Scientist: The target is a response regulator transcription factor from Pseudomonadota, possibly just one domain, and the binder is a 72-residue minibinder.

Target sequence: MCDPSLSPCLIGIVDDERAVRRGLSNLLKSAGYRTECFASGEALLESGPREGIAILILDIKLGGLDGFEVQRRLADSGTCMPVIFVSSYGDEAVRKRAMDAGAFAFRSKPIDVDALLDDIETILEARRSAG

Starting binder: EELVLDLSAEDAEDFAAYAQMAYRARVERYGGDYIIVTVEHGGRTRRFVINLRARHEFDVSYFRRVARPFLR

Predicted starting complex, target first:
């Protein structure tokens, strides 16, 4: 949960599977976060500046632009929020590419919900410690 | 091995979506009568047979209280 003295943190969710978007949104709202869901990388990029999104949960396999390309375009536009990748592709090469790209974490599907919540708390705690 | 649940149609879809996100699961829909959610976990296959009635509301606490112990 975010610090109670602040507005609930907004977590962005990009995944082309409706069940995953719906399940993640329900999970994160139950933990006290706000969520904004996007069915494609293009939808996220078209939403304009993402100054309100504190953390992005980003699927690698998307129907259009893949998650790596989405992250690259965000970086090129100066957007710097922590990214947690999710993927049905669980092999070591994909994980290494995600981490080399600067992701905070890589999670395979099905999503370990406790691990995901721990990742989010770690990111938010690090933000508070850094000032 | 099966567990029978009673949820409204909307809440059953939320249940199914959560299961598909958090587990290896598939969903079979039988009109407006019921939904079967089949979950593979720990080398075992379990089924949730969901009658589409308005008795219980889904939230993440419901899944953790009812489904998670059955899966483990």
């Amino acid at each position: 949960m975010c610090d109670p003295s602040l507005s609930p943190c907004l977590i962005g969710i990009v995944d082309d599977e409706r069940a995953v978007r719906r399940g993640l949104s329900n999970l994160l709202k139950s933990a006290g976060y706000r969520t904004e869901c996007f069915a494609s990388g293009e939808a996220l990029l078209e939403s304009g500046p993402r100054e309100g999104i504190a953390i992005l949960i980003l699927d690698i396999k998307l129907g259009g632009l893949d998650g790596f390309e989405v992250q690259r375009r965000l970086a090129d536009s100066g957007t710097c929020m922590p990214v947690i990748f999710v993927s049905s592709y669980g092999d070591e090469a994909v994980r290494k590419r995600a981490m080399d790209a600067g992701a905070f974490a890589f999670r395979s599907k099905p999503i370990d919900v406790d691990a995901l919540l721990d990742d989010i708390e770690t990111i938010l705690e690090a933000r508070r410690s850094a000032g | 091995e099966e567990l029978v649940l009673d949820l409204s149609a909307e809440d059953a879809e939320d249940f199914a979506a959560y299961a598909q996100m958090a587990y290896r699961a598939r969903v079979e829909r039988y009109g407006g009568d019921y939904i079967i959610v089949t979950v593979e976990h720990g080398g075992r296959t379990r089924r949730f047979v969901i009658n589409l009635r308005a008795r219980h509301e889904f939230d993440v606490s419901y899944f953790r209280r009812v489904a998670r112990p059955f899966l483990r």

Where do they meet?

Colleague: At a mostly helical site around target R18 to S30 and P110 to L117. Binder M21 rests against target V20, G23, L24, L27, I111 and V113, while salt bridges reach target R22 and D114. All structures and outcomes here are computed rather than measured, so real binding may differ. Each variant is compared with the reference, the best design so far.

Scientist: Binder A17 lies against target A19 and R22, while S61 has no steady contact. How does A17D+S61E alter recognition?

Colleague: Predicted recognition is essentially unchanged, so the reference stays. D17 adds salt bridges to target R18 and R22, but binder E10 loses a backbone hydrogen bond to R22, and binder R64 its bridge to target D114. These may cancel out.

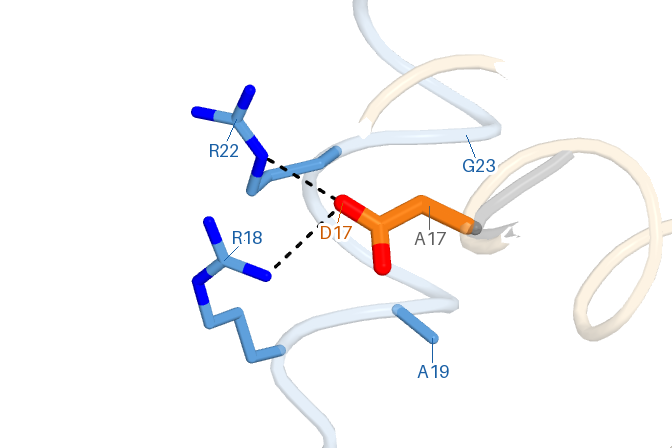
A17D is shown with target R18, A19, R22 and G23, with the old side chain gray, the new orange and the target blue. Each close-up shows one of several predicted models, with close polar atoms joined by dashes; some don't hold up in repeat predictions, and the text doesn't count them.

Scientist: Binder Q20 rests on target A19, and binder A22 grazes target P110, I111 and V113. After Q20E+A22M, how well does it bind?

Colleague: Much less well, the model predicts, and it finds no reliable pose. Methionine may crowd a tight space, or glutamate may sit poorly against nonpolar alanine.

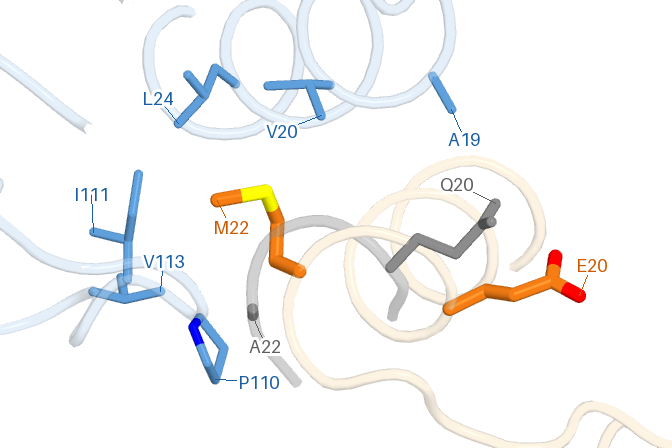
A22M and Q20E are shown with target A19, V20, L24, P110, I111 and V113.

Scientist: Tell me whether L7M+A17D+D59S affects binding. Of these binder residues, only A17 has steady contacts, with target A19 and R22.

Colleague: It isn't predicted to, so the reference stands. D17 again bridges both target arginines, perhaps offset by the loss of binder E10's hydrogen bond.

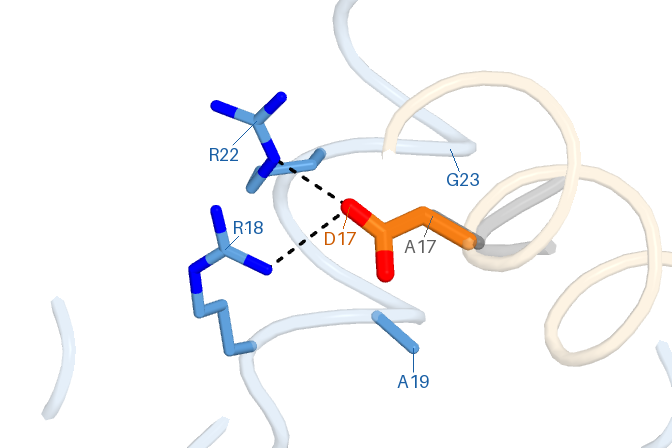
A17D is shown with target R18, A19, R22 and G23.

Scientist: A17D+A54G changes that same alanine and a binder loop residue with no steady contact. How does recognition change?

Colleague: Predicted recognition improves greatly, and this becomes the reference. D17 bridges target R18 and R22, and binder Y18 gains target G23, although binder E10 and R64 lose their links. Since A17D brings no net gain with its other partners, glycine may help by relaxing the loop, but neither replacement is tested alone.

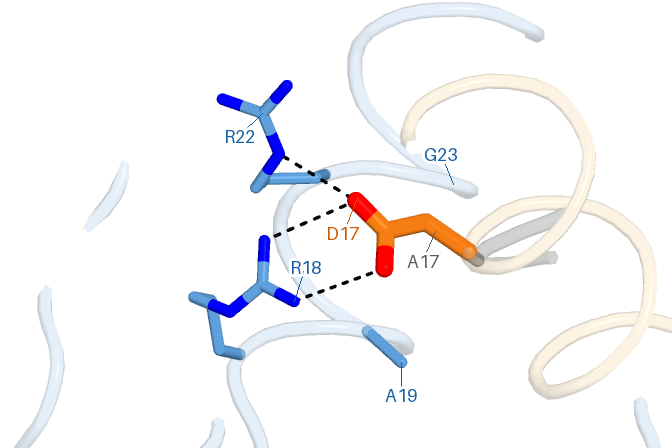
A17D appears beside target R18, A19, R22 and G23.

Scientist: Binder D14 bridges target R22, D17 bridges both arginines, and binder Y23 brushes target P110. How well does D14A+D17N+Y23L bind?

Colleague: Predicted binding is far weaker, with no convincing placement. Removing two negative charges facing arginines is a plausible cause, though Y23L may contribute.

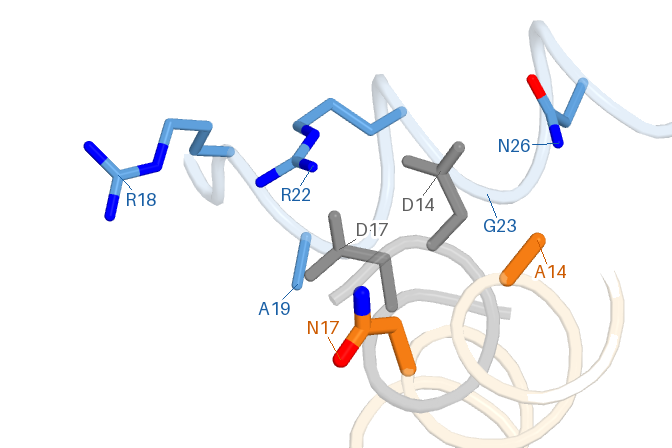
D17N and D14A are shown with target R18, A19, R22, G23 and N26.

Scientist: Does D14P+Y18M+R29K affect binding? Binder D14 pairs with target R22, Y18 rests on target G23 and L27, and R29 now has no steady partner.

Colleague: It seems to: modelled binding weakens sharply, and the pose becomes uncertain. Proline removes a charge and may distort the first helix, while methionine gives up an aromatic ring. Their effects can't be separated.

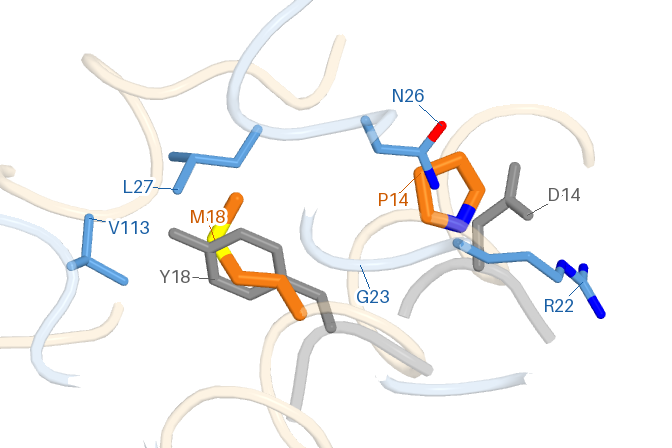
Y18M and D14P are shown with target R22, G23, N26, L27 and V113.

Scientist: How does Q20P+R29H alter recognition? Of those binder residues, only Q20 has a steady contact, with target A19.

Colleague: Predicted recognition worsens greatly, leaving no dependable pose. Proline lacks the backbone hydrogen a helix needs, so it may disturb the turn carrying binder M21.

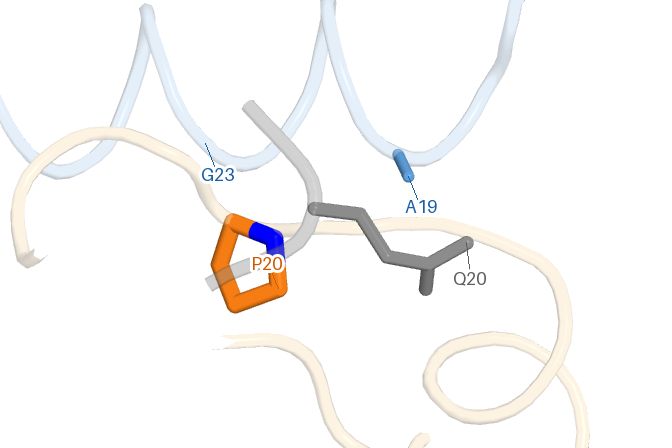
Q20P is shown with target A19 and G23, with the variant overlaid on the reference's pose.

Scientist: Binder M21 fills the nonpolar patch and shares a backbone hydrogen bond with target I111, while V60 meets target N26, L27 and S30. After M21V+V60M, how well does it bind?

Colleague: Far less well, by prediction, and no trustworthy complex emerges. Short, branched valine probably cannot match methionine's reach, and the longer side chain at binder position 60 may crowd the surface.

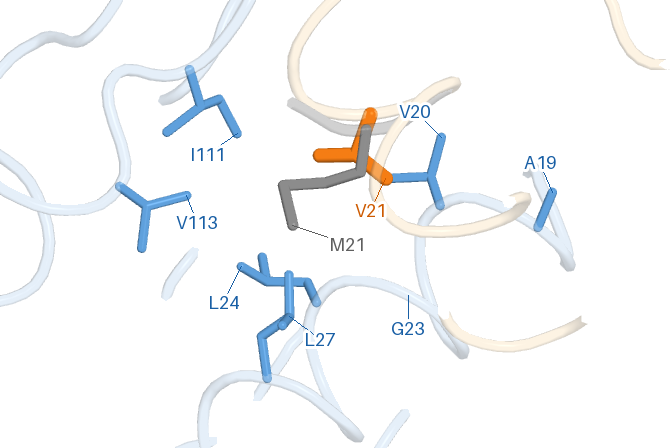
M21V is shown with target A19, V20, G23, L24, L27, I111 and V113.

Scientist: Tell me whether D17N+R29K affects binding. Binder D17 bridges target R18 and R22, whereas R29 lacks a steady contact.

Colleague: Apparently so: predicted binding falls steeply, with no settled pose. Asparagine is similar in size but neutral, suggesting that the charge matters. However, every variant replacing binder R29 fares badly too, so that change remains a suspect.

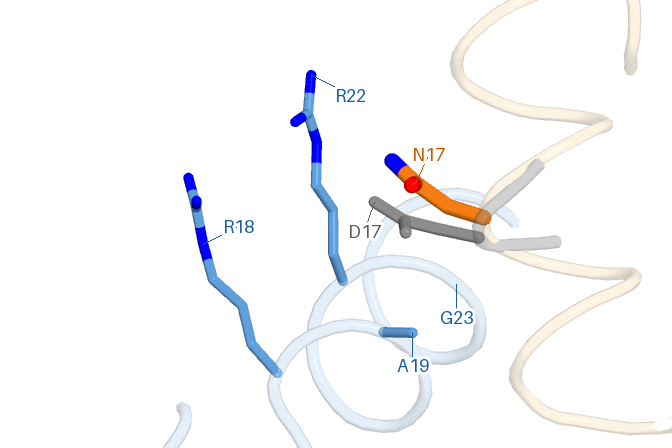
D17N is shown with target R18, A19, R22 and G23.

Scientist: Binder R26, E57 and A67 make no lasting target contact. What does R26S+E57R+A67P do to recognition?

Colleague: It is predicted to worsen greatly. The new residues make no lasting contact either, and binder Y18 loses target G23. Proline may disrupt the second helix beside binder R68, which pairs with target D114.

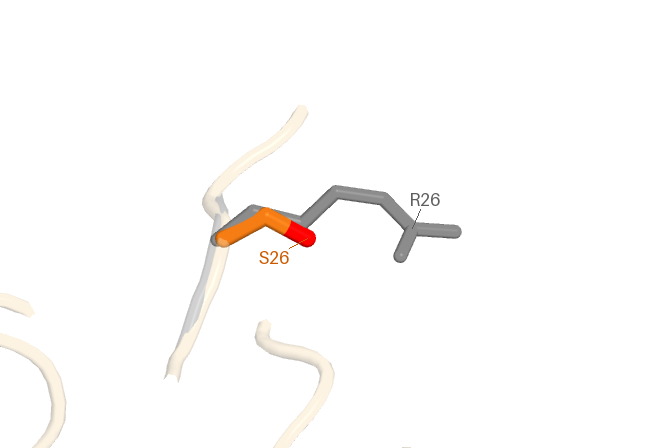
R26S is shown with no target residue near enough to draw.

Scientist: Binder E13 only skims target R18, and F58 skims target N26. How well does E13M+F58I bind?

Colleague: Much less well, according to the model. Neither new residue holds a contact, and binder M21 loses target L27, though R64 regains target D114. The central packing may shift, but these contacts hardly explain so large a drop.

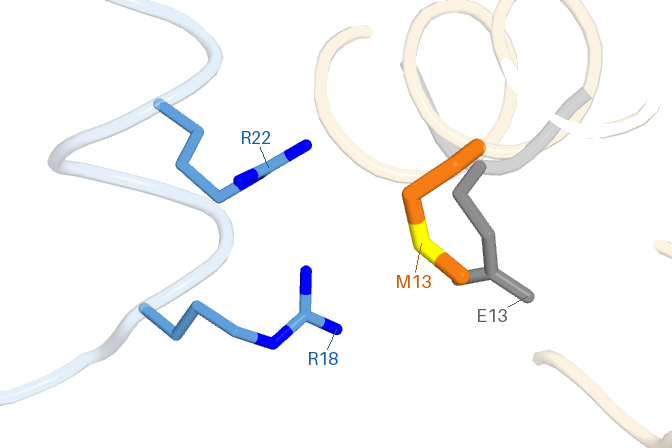
E13M is shown with target R18 and R22.

Scientist: Does R24G+T45R+R68K affect binding? Binder R24 brushes target P110, T45 has no steady partner, and R68 bridges target D114.

Colleague: It seems to: computed binding weakens greatly. K68 keeps the bridge, R64 joins it, and G24 still brushes P110. However, binder M21 loses target L27 and V60 loses target N26. Glycine might loosen the loop after the first helix, though the cause is unclear.

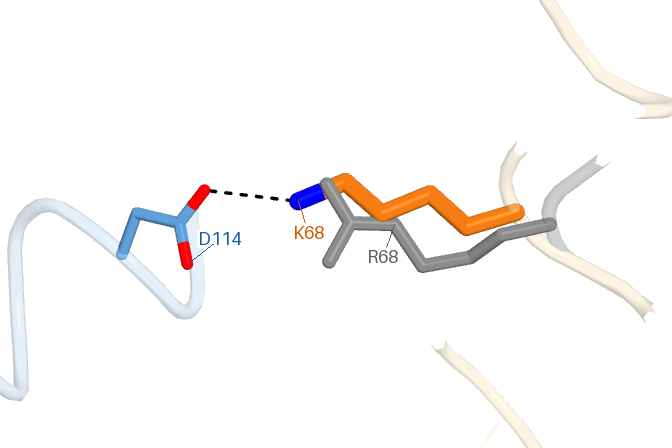
R68K is shown with target D114.

Scientist: Binder L7 has no steady contact, and Q20 sits on target A19. How does L7M+Q20L alter recognition?

Colleague: Predicted recognition improves, making this the reference. L20 still sits on A19, and M7 has no steady partner. Binder F58 settles against target N26, while M21 loses target L27. Leucine may suit the helix and the nonpolar alanine, but the credit belongs to the pair.

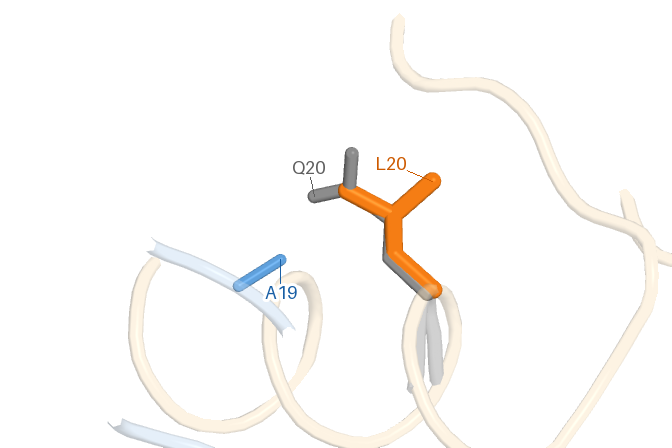
Q20L is shown with target A19.

Scientist: Binder R24 grazes target P110, and L52 makes no regular contact. After R24D+L52K, how well does it bind?

Colleague: Less well than before, the model suggests. D24 still grazes P110 and K52 finds no partner, so the contacts don't explain the decline.

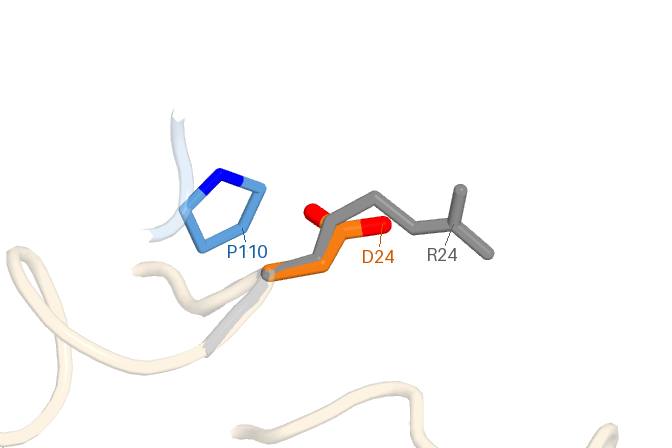
R24D is shown with target P110.

Scientist: Tell me whether R24D+R26S affects binding. Again, only binder R24 reaches the target, lightly, at P110.

Colleague: It doesn't appear to in the prediction, and the reference stays. The contacts are unchanged. Both replacements look tolerable here, which casts suspicion on L52K in the previous variant.

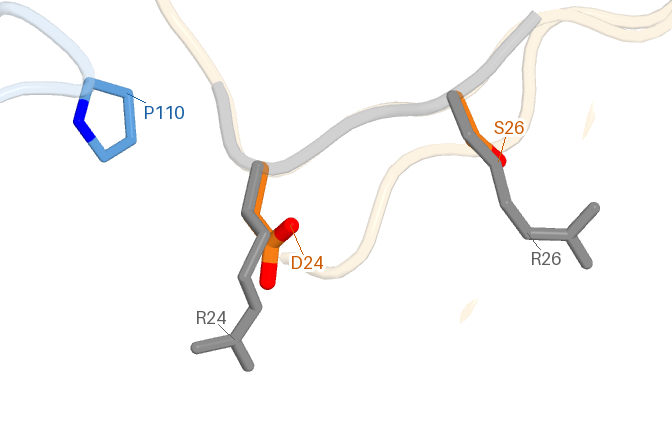
R24D and R26S are shown with target P110.

Scientist: Binder L20 rests on target A19, while R64 and R68 can both bridge target D114. How does L20F+R64P+R68K alter recognition?

Colleague: Modelled recognition worsens greatly. F20 spreads across target E17, A19 and V20, and binder R24 bridges target E17 but nears the target's like-charged K109. Both D114 bridges disappear, as do binder Y18's contact with target G23 and F58's with target N26. The lost bridges and a proline in the second helix are plausible causes.

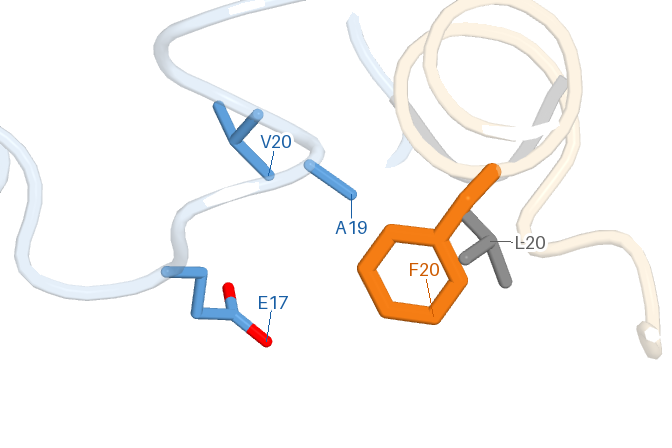
L20F is shown with target E17, A19 and V20.

Scientist: With binder L20 on target A19 and R68 paired with target D114, how well does L20Q+R68K bind?

Colleague: About as well as before, by prediction, so the reference is kept. Q20 retains the contact and K68 the bridge. Lysine can apparently supply the charge, and leucine seems dispensable, which cautions against crediting it alone for the earlier gain.

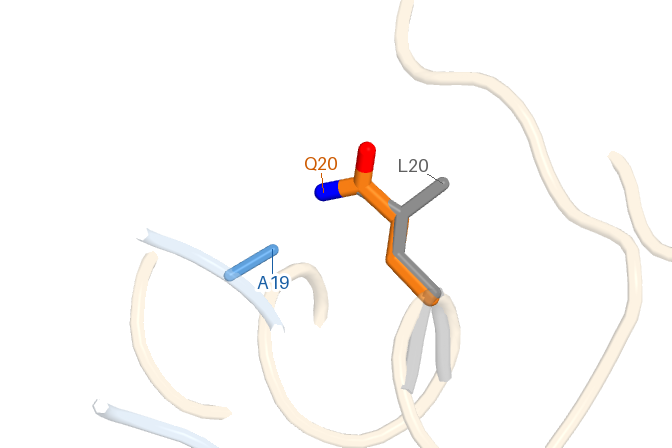
L20Q is shown with target A19.

Scientist: Does H56R+F58Y+P69E affect binding? Binder F58 lies against target N26, while H56 and P69 have no steady contacts.

Colleague: It seems to: predicted binding improves, and this becomes the reference. No new residue holds a target contact, binder D17 loses its bridge to target R18, and Y18 loses target G23 and L27. The contacts don't explain the gain. Removing proline might steady the second helix, but that replacement isn't isolated.

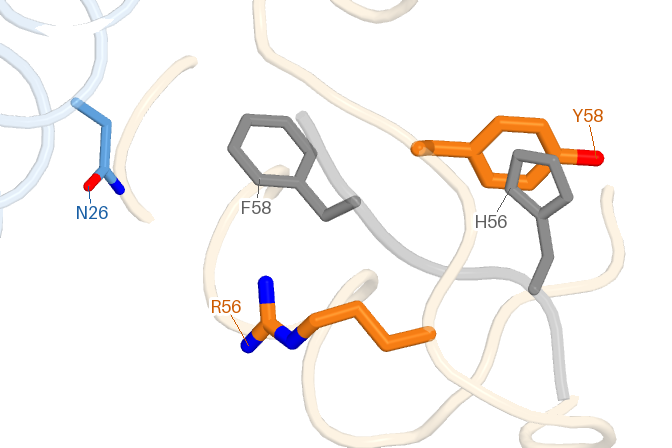
F58Y and H56R are shown with target N26.

Scientist: Which design is best overall?

Colleague: This one, carrying L7M+A17D+Q20L+A54G+H56R+F58Y+P69E. It is predicted to bind far better than the start, with a confidently modelled interface.

Final sequence: EELVLDMSAEDAEDFADYALMAYRARVERYGGDYIIVTVEHGGRTRRFVINLRGRREYDVSYFRRVAREFLR

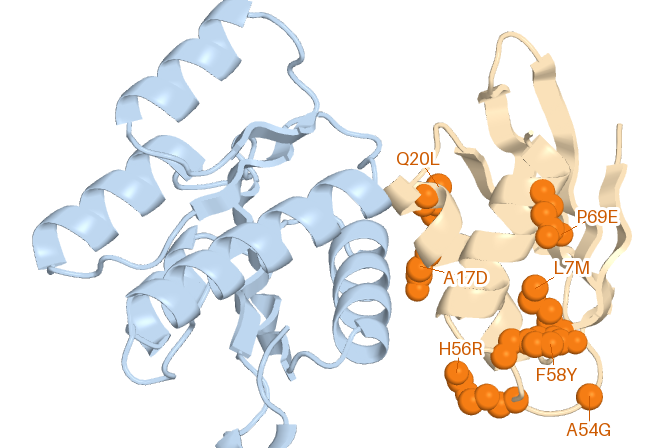
The whole final complex shows the target in pale blue and the binder in pale orange, with side chains that differ from the start as orange spheres.

Scientist: What does this target want from a binder?

Colleague: The predictions favor a nonpolar centre flanked by complementary charges. Binder M21 supplies a long, flexible side chain for the patch around target L24, L27, I111 and V113, supported by compact V60 against target N26 and L27. Acidic binder D14 and D17 face target R22, and basic R64 and R68 face target D114, with lysine tolerated at 68 in one combination. At binder position 20, either leucine or glutamine can cover target A19.

The favored design also carries replacements without steady target contacts, including A54G and P69E, so the binder's own shape probably matters. The predictions argue against combinations that put proline into either helix, neutralise binder D14 or D17, shorten M21 or enlarge binder A22, though each of those warnings rests on replacements made together.